The starting design was a 121-residue nanobody, modelled against a DUF5333 domain-containing protein from Rhodobacterales. Its CDR3 loop lay across the target's helices, while CDR2 ran beside a short strand and, with CDR1 and nearby framework, covered an aromatic patch.

Target sequence: MFRLTQIALALSLTVTAGMAQALPPLGDNPRVRAEFLSAAVGDEIRKNCPTISARFFRVMARAKELEDYALSLGYTKDDITRMRKDPANKAELKRLRDTYLAQNGVTPGDAESYCRLGLAEIEKNSLTGWLLRAN

Starting nanobody: QVQLVETGGGSVQAGDSLTLSCAASERISSNAVLGWYRQVPGKEREPVAALEVINGATNYADSVEGRFTISRDNAKNTMYLRMSSLKPEDTAVYYCAAHLPETLHWFDTYWGQGTQVTVSS

Structure prediction before any mutation:
């Protein structure tokens, strides 16, 4: 089942919109943060290393599991959409991604540096490496 | 906004080959992942094949690996699903999709309208 990121804006449909829960911002959740960072790093690796690709069906299944996790904690699909669309959250994710890449020896424009990181992540079966495949 | 249109569906006999086409209304980003999915009435839509535009890498569902091939022409506006050794179990509505990721967990997806493939014994 692919209920993909076209989640939309169904805010107007939910009866619970007026029964807000006092939940912390979803973007502060440790699992959500770790998974977003790993996915952002993995996406940069596949775009910049020609011999590494995404395990795309695994990627899609994991994204759904993460959505289900947020829903199980009481967040709504609208909460997830707002977190994803928030420019401050996007900017923070980009900074964290770029910091991780730099700290791990990646140089922008240097495909070999991305490939080296991708292979290391795959070898240690990190969350990032689990989403990737060497070809 | 990208619009996708599938063509090439139809009725064939088991063992036949059939090729589906998916035309995009505009150029698809090199960061995109293109996909084919199928849905049998009463069941959820399931993935069949995917292709990363930037590197050409493909993924296939186990049930079709070795029989189906996803491809894209060099003009970058049309993708294909070549289906060989078709089985009655391949009967479904087939949808093409373009996934435009921000990260591997977050992407916008554009869907075609679907095309019916029916495989008779």
């Amino acid at each position: 089942m692919f209920r993909l990121t076209q989640i939309a804006l169904a805010l107007s449909l939910t009866v619970t919109a007026g029964m807000a829960q006092a939940l912390p911002p979803l973007g502060d959740n440790p699992r959500v943060r770790a998974e977003f960072l790993s996915a952002a790093v993995g996406d940069e690796i596949r775009k910049n290393c020609p011999t590494i690709s995404a395990r795309f069906f695994r990627v899609m299944a994991r994204a759904k599991e993460l959505e289900d996790y947020a829903l199980s904690l009481g967040y709504t699909k609208d909460d997830i959409t707002r977190m994803r669309k928030d420019p401050a959250n996007k900017a923070e994710l980009k900074r964290l991604r770029d910091t991780y890449l730099a700290q791990n020896g990646v140089t922008p424009g240097d495909a070999e540096s991305y490939c080296r990181l991708g292979l290391a992540e795959i070898e240690k079966n990190s969350l990032t490496g689990w989403l990737l495949r060497a070809n | 906004q990208v619009q996708l249109v599938e063509t090439g569906g139809g009725s064939v006999q088991a063992g036949d080959s059939l090729t589906l086409s998916c035309a995009a209304s505009e150029r698809i980003s090199s960061n995109a992942v293109l996909g084919w999915y199928r849905q049998v009435p009463g069941k959820e839509r399931e993935p069949v094949a995917a292709l990363e535009v930037i590197n050409g890498a493909t993924n296939y569902a186990d049930s079709v690996e070795g029989r189906f091939t996803i491809s894209r022409d060099n003009a970058k506006n049309t993708m294909y699903l070549r289906m060989s050794s078709l089985k009655p179990e391949d009967t479904a509505v087939y949808y093409c999709a373009a996934h435009l990721p921000e990260t591997l967990h977050w992407f916008d997806t554009y869907w075609g309208q679907g095309t019916q493939v029916t495989v008779s014994s």

Residues are numbered sequentially along each chain, without an antibody numbering scheme. All structures and binding outcomes here were computed, and none was tested experimentally. Mutations always refer to the binder, and each design was compared with its parent, the best design up to that point.

The first design was N55I/D108E. The binder's Asn55 had only grazed the target around Pro50, and its Asp108 formed a salt bridge with target Arg84. The predicted verdict on binding was unfavorable. Ile55 rested on Pro50 and Glu108 kept the bridge, so the contacts did not explain the loss. The starting design remained the parent.

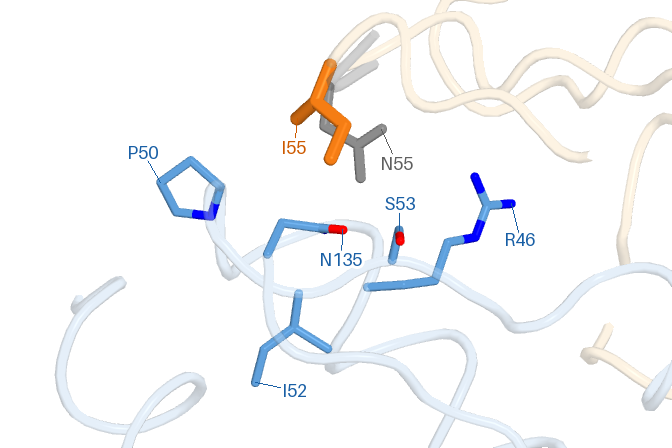
N55I near target Arg46, Pro50, Ile52 and Ser53, with the old side chain gray, the new one orange and target residues blue. Only one of the repeated predictions is pictured each time, with dashes for its possible hydrogen bonds; the text goes by what most predictions agree on, which may be fewer bonds.

Next came N59E/T103N. Asn59 had touched target Phe57 and hydrogen-bonded to Arg133, while Thr103 lay against target Ala39 and Ala40. Edited this way, the binder was expected to bind more strongly, and both mutations were carried forward. Glu59 met the target's Arg55 and Phe57 and hydrogen-bonded to the backbone of Phe56 and Phe57, while Asn103 kept only Ala40. A carboxylate accepts hydrogen bonds well from backbone amides, which made Glu59 the likelier contributor, though neither mutation was tested alone.

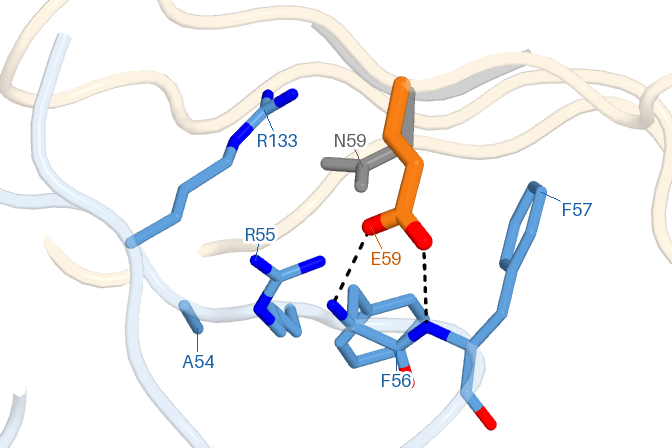
N59E beside target Arg55, Phe56, Phe57 and Arg133.

In V33S/E52D, the outgoing Val33 had leaned on target Phe56. Glu52 had paired with target Arg46, touched Ser53 and Ala54, and hydrogen-bonded to the Ala54 backbone. The modelled association deteriorated sharply, and the parent stayed. Ser33 still touched Phe56, but Asp52 retained only the salt bridge, and the binder's Tyr37 lost target Met60. Aspartate was probably too short to reach the strand, and serine may have been a poor partner for an aromatic ring.

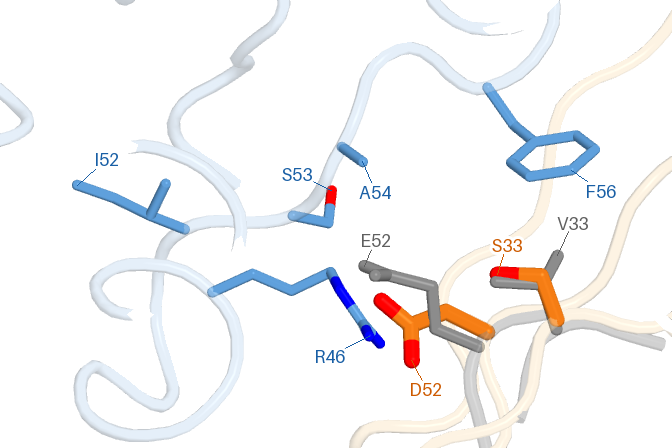
E52D and V33S with target Arg46, Ser53, Ala54 and Phe56.

E102D/H105F altered CDR3, where Glu102 bridged to target Lys90 and His105 touched target Phe36 and Ala39. This variant was predicted to bind about as well as the parent and was not kept. Asp102 switched to Arg84, and Phe105 settled into a largely hydrophobic pocket formed by the target's Glu35, Phe36, Ala39, Val59, Arg62, Ala63, Leu66 and Leu131. A gain from filling it may have been offset by shortening the acid.

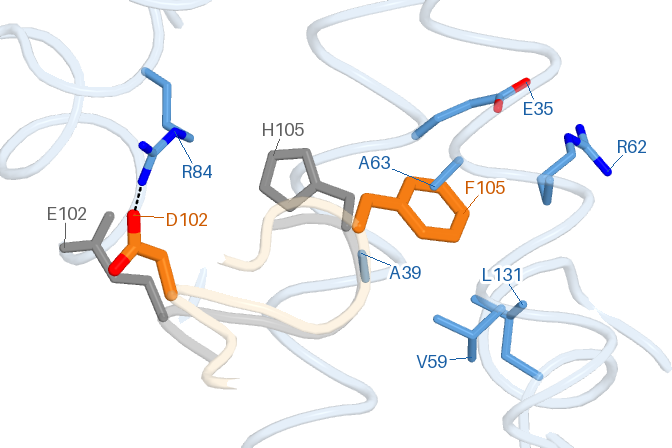
H105F and E102D among target Glu35, Ala39, Val59, Arg62, Ala63, Arg84 and Leu131.

E59S/F107Y replaced Glu59, with its hydrogen bonds to the target backbone, and Phe107, which lay against target Phe56. With these applied, predicted binding fell steeply, so both were dropped. Ser59 touched Phe57 without the hydrogen bonds, and Tyr107 moved to the target's Phe36 and Arg84. Either the lost backbone bonds or the displaced ring could have been responsible.

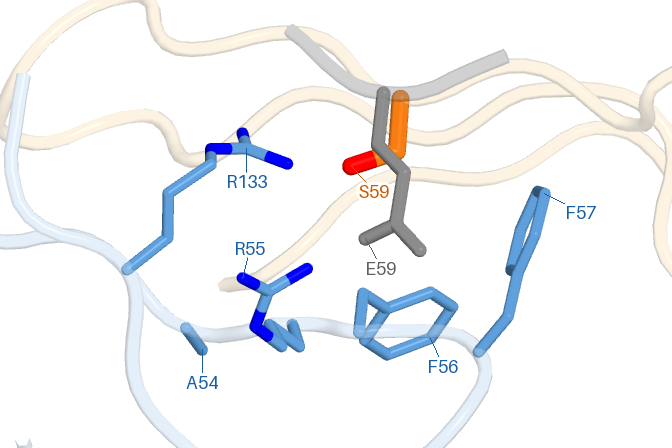
E59S beside target Arg55, Phe56, Phe57 and Arg133.

N31L/E59L changed Glu59 again, along with Asn31, which touched target Lys47 and hydrogen-bonded through backbone to Arg46. The computed verdict was strongly unfavorable, and the parent stood. Leu31 made no lasting contact. Leu59 touched target Arg55 and Phe56, but its side chain could not hydrogen-bond, and the binder's Glu52 also lost its bond to Ala54. Nonpolar contact seemed a poor substitute for this polar network.

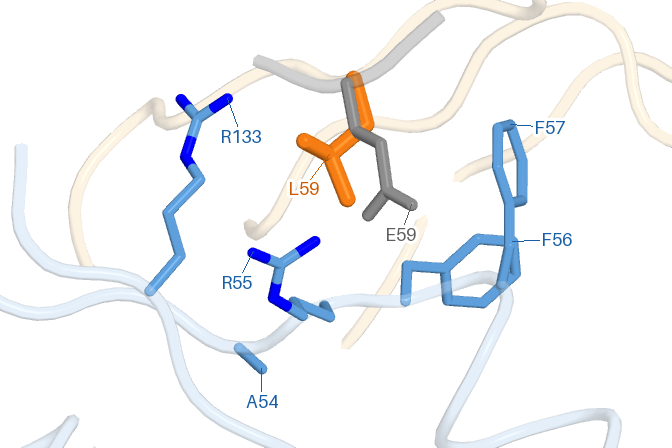
E59L beside target Arg55, Phe56, Phe57 and Arg133.

V33I/H105F replaced Val33, next to target Phe56, and His105, next to target Phe36 and Ala39. So edited, the binder was predicted to hold the target more tightly, and it became the parent. Ile33 stayed on Phe56, and Phe105 filled the same pocket as before. Better hydrophobic burial was the likely reason. Since H105F had been neutral alongside E102D, either Ile33 helped here or Asp102 had masked a benefit there.

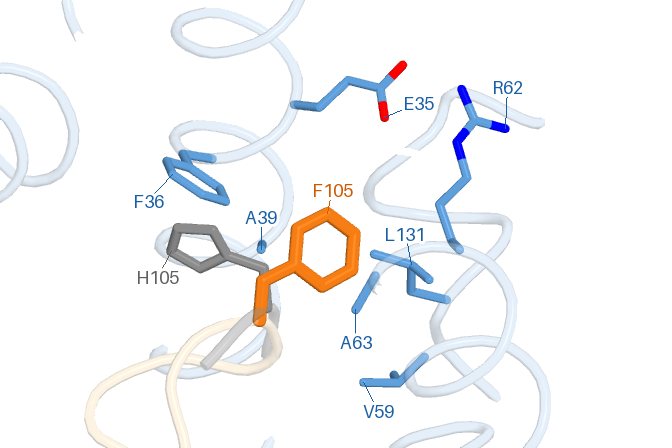
H105F among target Glu35, Phe36, Ala39, Val59, Arg62, Ala63 and Leu131.

N31Q/F105K exchanged Asn31, beside target Arg46 and Lys47, and the pocket-filling Phe105. The association appeared to weaken in the model, and the design was set aside. Gln31 preserved the old contacts. Lys105 gained a salt bridge to target Glu35 but lost Val59, Arg62 and Leu131, suggesting that an ion pair did not repay the lost packing.

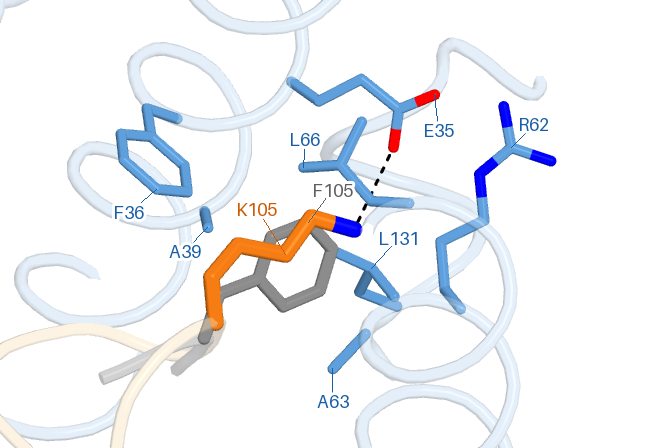
F105K with target Glu35, Phe36, Ala39, Arg62, Leu66 and Leu131.

A50L/I54L changed the binder's Ala50, which touched target Phe56, and Ile54, which touched target Lys47. Here the prediction was for much the same binding, so the parent was retained. Leu50 added Phe57, and Leu54 stayed on Lys47. These positions seemed to tolerate leucine without profiting from it.

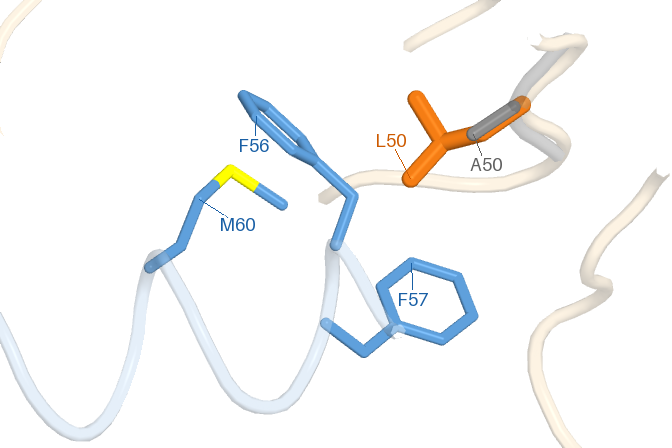
A50L near target Phe56, Phe57 and Met60.

In A57L/L104E, the binder's Ala57 had made only glancing contact. Its Leu104 had nestled among target Ala39, Gly42, Asp43, Ala54 and Val59. Computed binding dropped a long way, and neither mutation was kept. Leu57 reached target Ser53 and Asn135, while Glu104 left the leucine's site and paired with target Arg97. Burying a negative charge beside Asp43 would be costly, which probably drove the rearrangement.

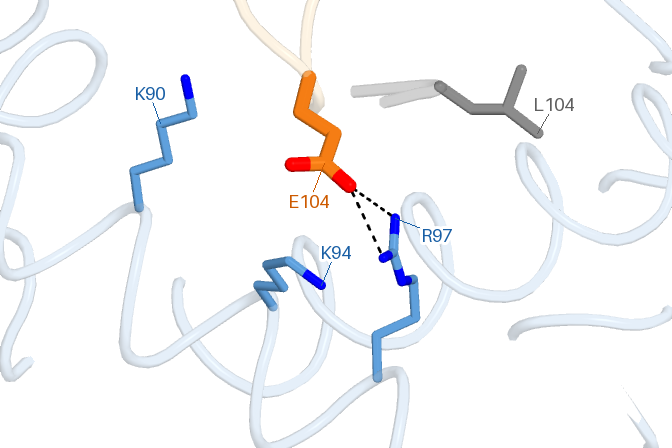
L104E with target Lys90, Lys94 and Arg97, the old binder overlaid on the new pose.

E52Q/N103T removed the charge from Glu52, the partner of target Arg46 and the Ala54 backbone, and returned Asn103, on target Ala40, to threonine. The predicted verdict was neutral, leaving the parent in place. Gln52 lost the salt bridge but kept the backbone hydrogen bond, and Thr103 still touched Ala40. Set beside E52D, this suggested that reaching the strand mattered more than charge.

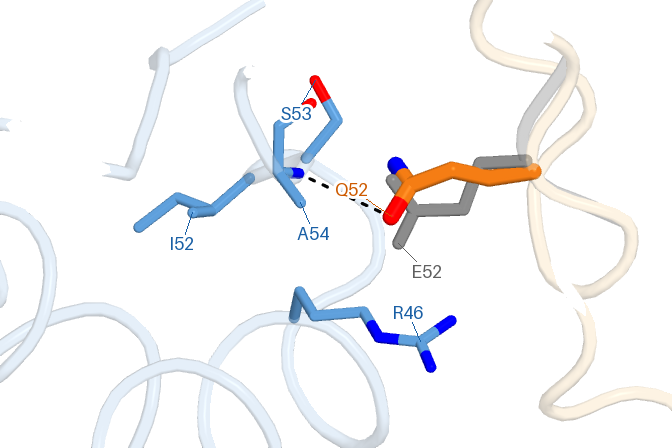
E52Q beside target Arg46, Ser53 and Ala54.

P101L/W106S replaced Pro101, which merely brushed target Asp43 and Arg46, and Trp106, which lay against target Phe36, Arg84 and Lys90. This binder was expected to bind more strongly and became the parent. Leu101 remained peripheral, while Ser106 hydrogen-bonded to Arg84. Nearby, the binder's Asn103 gained target Asp43 and its Leu104 gained Leu131. Removing a rigid proline and a bulky ring may have let the loop seat better, though their shares could not be separated.

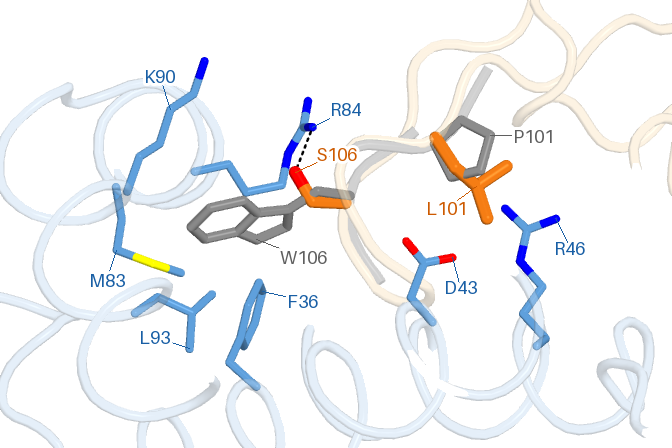
W106S and P101L with target Phe36, Asp43, Arg46, Arg84 and Lys90.

E59K/F105I altered both the backbone-bonding Glu59 and the pocket residue Phe105. The modelled association deteriorated severely, and the design was discarded. Lys59 lost the hydrogen bonds and put a positive charge near target Arg133, while Ile105 no longer reached the target's Val59, Leu66 or Leu131. Repulsion and an underfilled pocket could both have contributed.

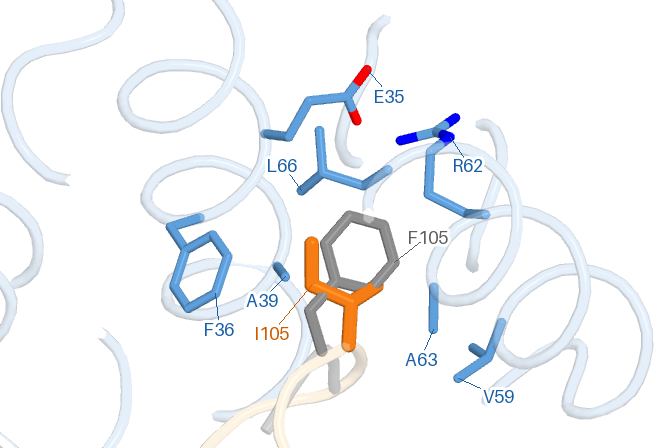
F105I among target Phe36, Ala39, Val59, Ala63 and Leu66.

L101A/E102D shortened Leu101, at the fringe of target Asp43 and Arg46, and Glu102, paired with target Lys90. This variant was predicted to bind less well and was not adopted. Ala101 only skimmed Arg46 and Asp102 kept the salt bridge, but the binder's Leu104 lost target Leu131. A small shift in the loop was a possible cause.

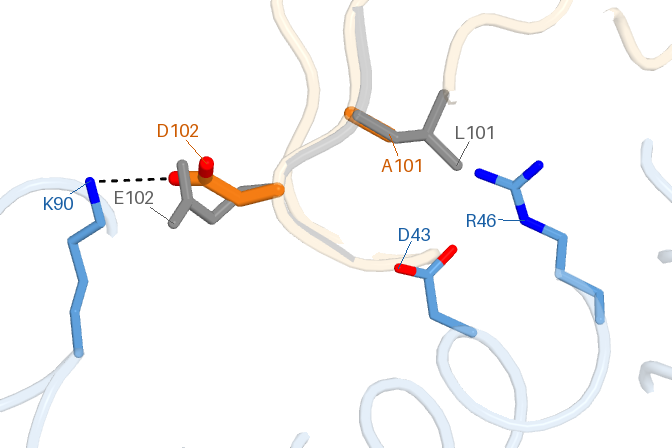
E102D and L101A near target Asp43, Arg46 and Lys90.

L101Q/E102A changed the same peripheral leucine and Lys90-bound glutamate. With this pair applied, predicted binding went down, and the parent stayed. Gln101 had no stable contact, Ala102 could form no salt bridge, and Leu104 again lost target Leu131. The missing bridge probably cost something, and Leu101 may have helped indirectly by shaping the loop.

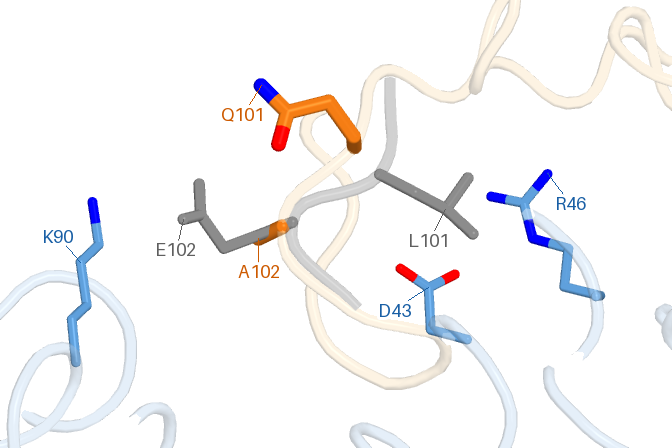
E102A and L101Q near target Asp43, Arg46 and Lys90.

The best design overall carried V33I/N59E/P101L/T103N/H105F/W106S. It was predicted to bind far better than the start, with a confidently modelled interface.

Final nanobody: QVQLVETGGGSVQAGDSLTLSCAASERISSNAILGWYRQVPGKEREPVAALEVINGATEYADSVEGRFTISRDNAKNTMYLRMSSLKPEDTAVYYCAAHLLENLFSFDTYWGQGTQVTVSS

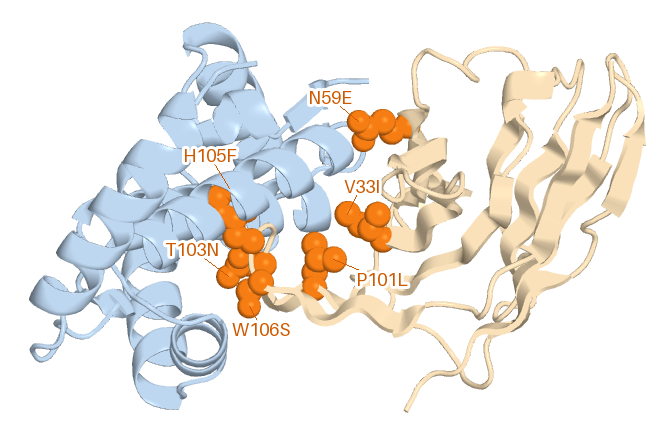
The final complex, with the target pale blue, the binder pale orange and side chains that differ from the start as orange spheres.

The predictions favored a binder that combined hydrophobic anchors in CDR3 with hydrogen bonds to the target's backbone. The preferred anchors were phenylalanine at binder position 105, filling the pocket bounded by target Phe36, Val59, Leu66 and Leu131, and leucine at 104 beside it. In CDR2, they favored glutamate at 59 for the backbone of target Phe56 and Phe57, and glutamate or glutamine at 52, long enough to reach target Ala54. Nonpolar residues at binder positions 33 and 107 covered Phe56, while Glu102, Ser106 and Asp108 met the target's basic patch of Arg84, Lys85 and Lys90, with Leu101 alongside. Because mutations came in pairs, these preferences remain inferences. The changes to avoid, on this evidence, were a charge at 104 or 105, a smaller side chain at 105, a shorter one at 52 or 102, and any replacement at 59 that gave up the backbone hydrogen bonds.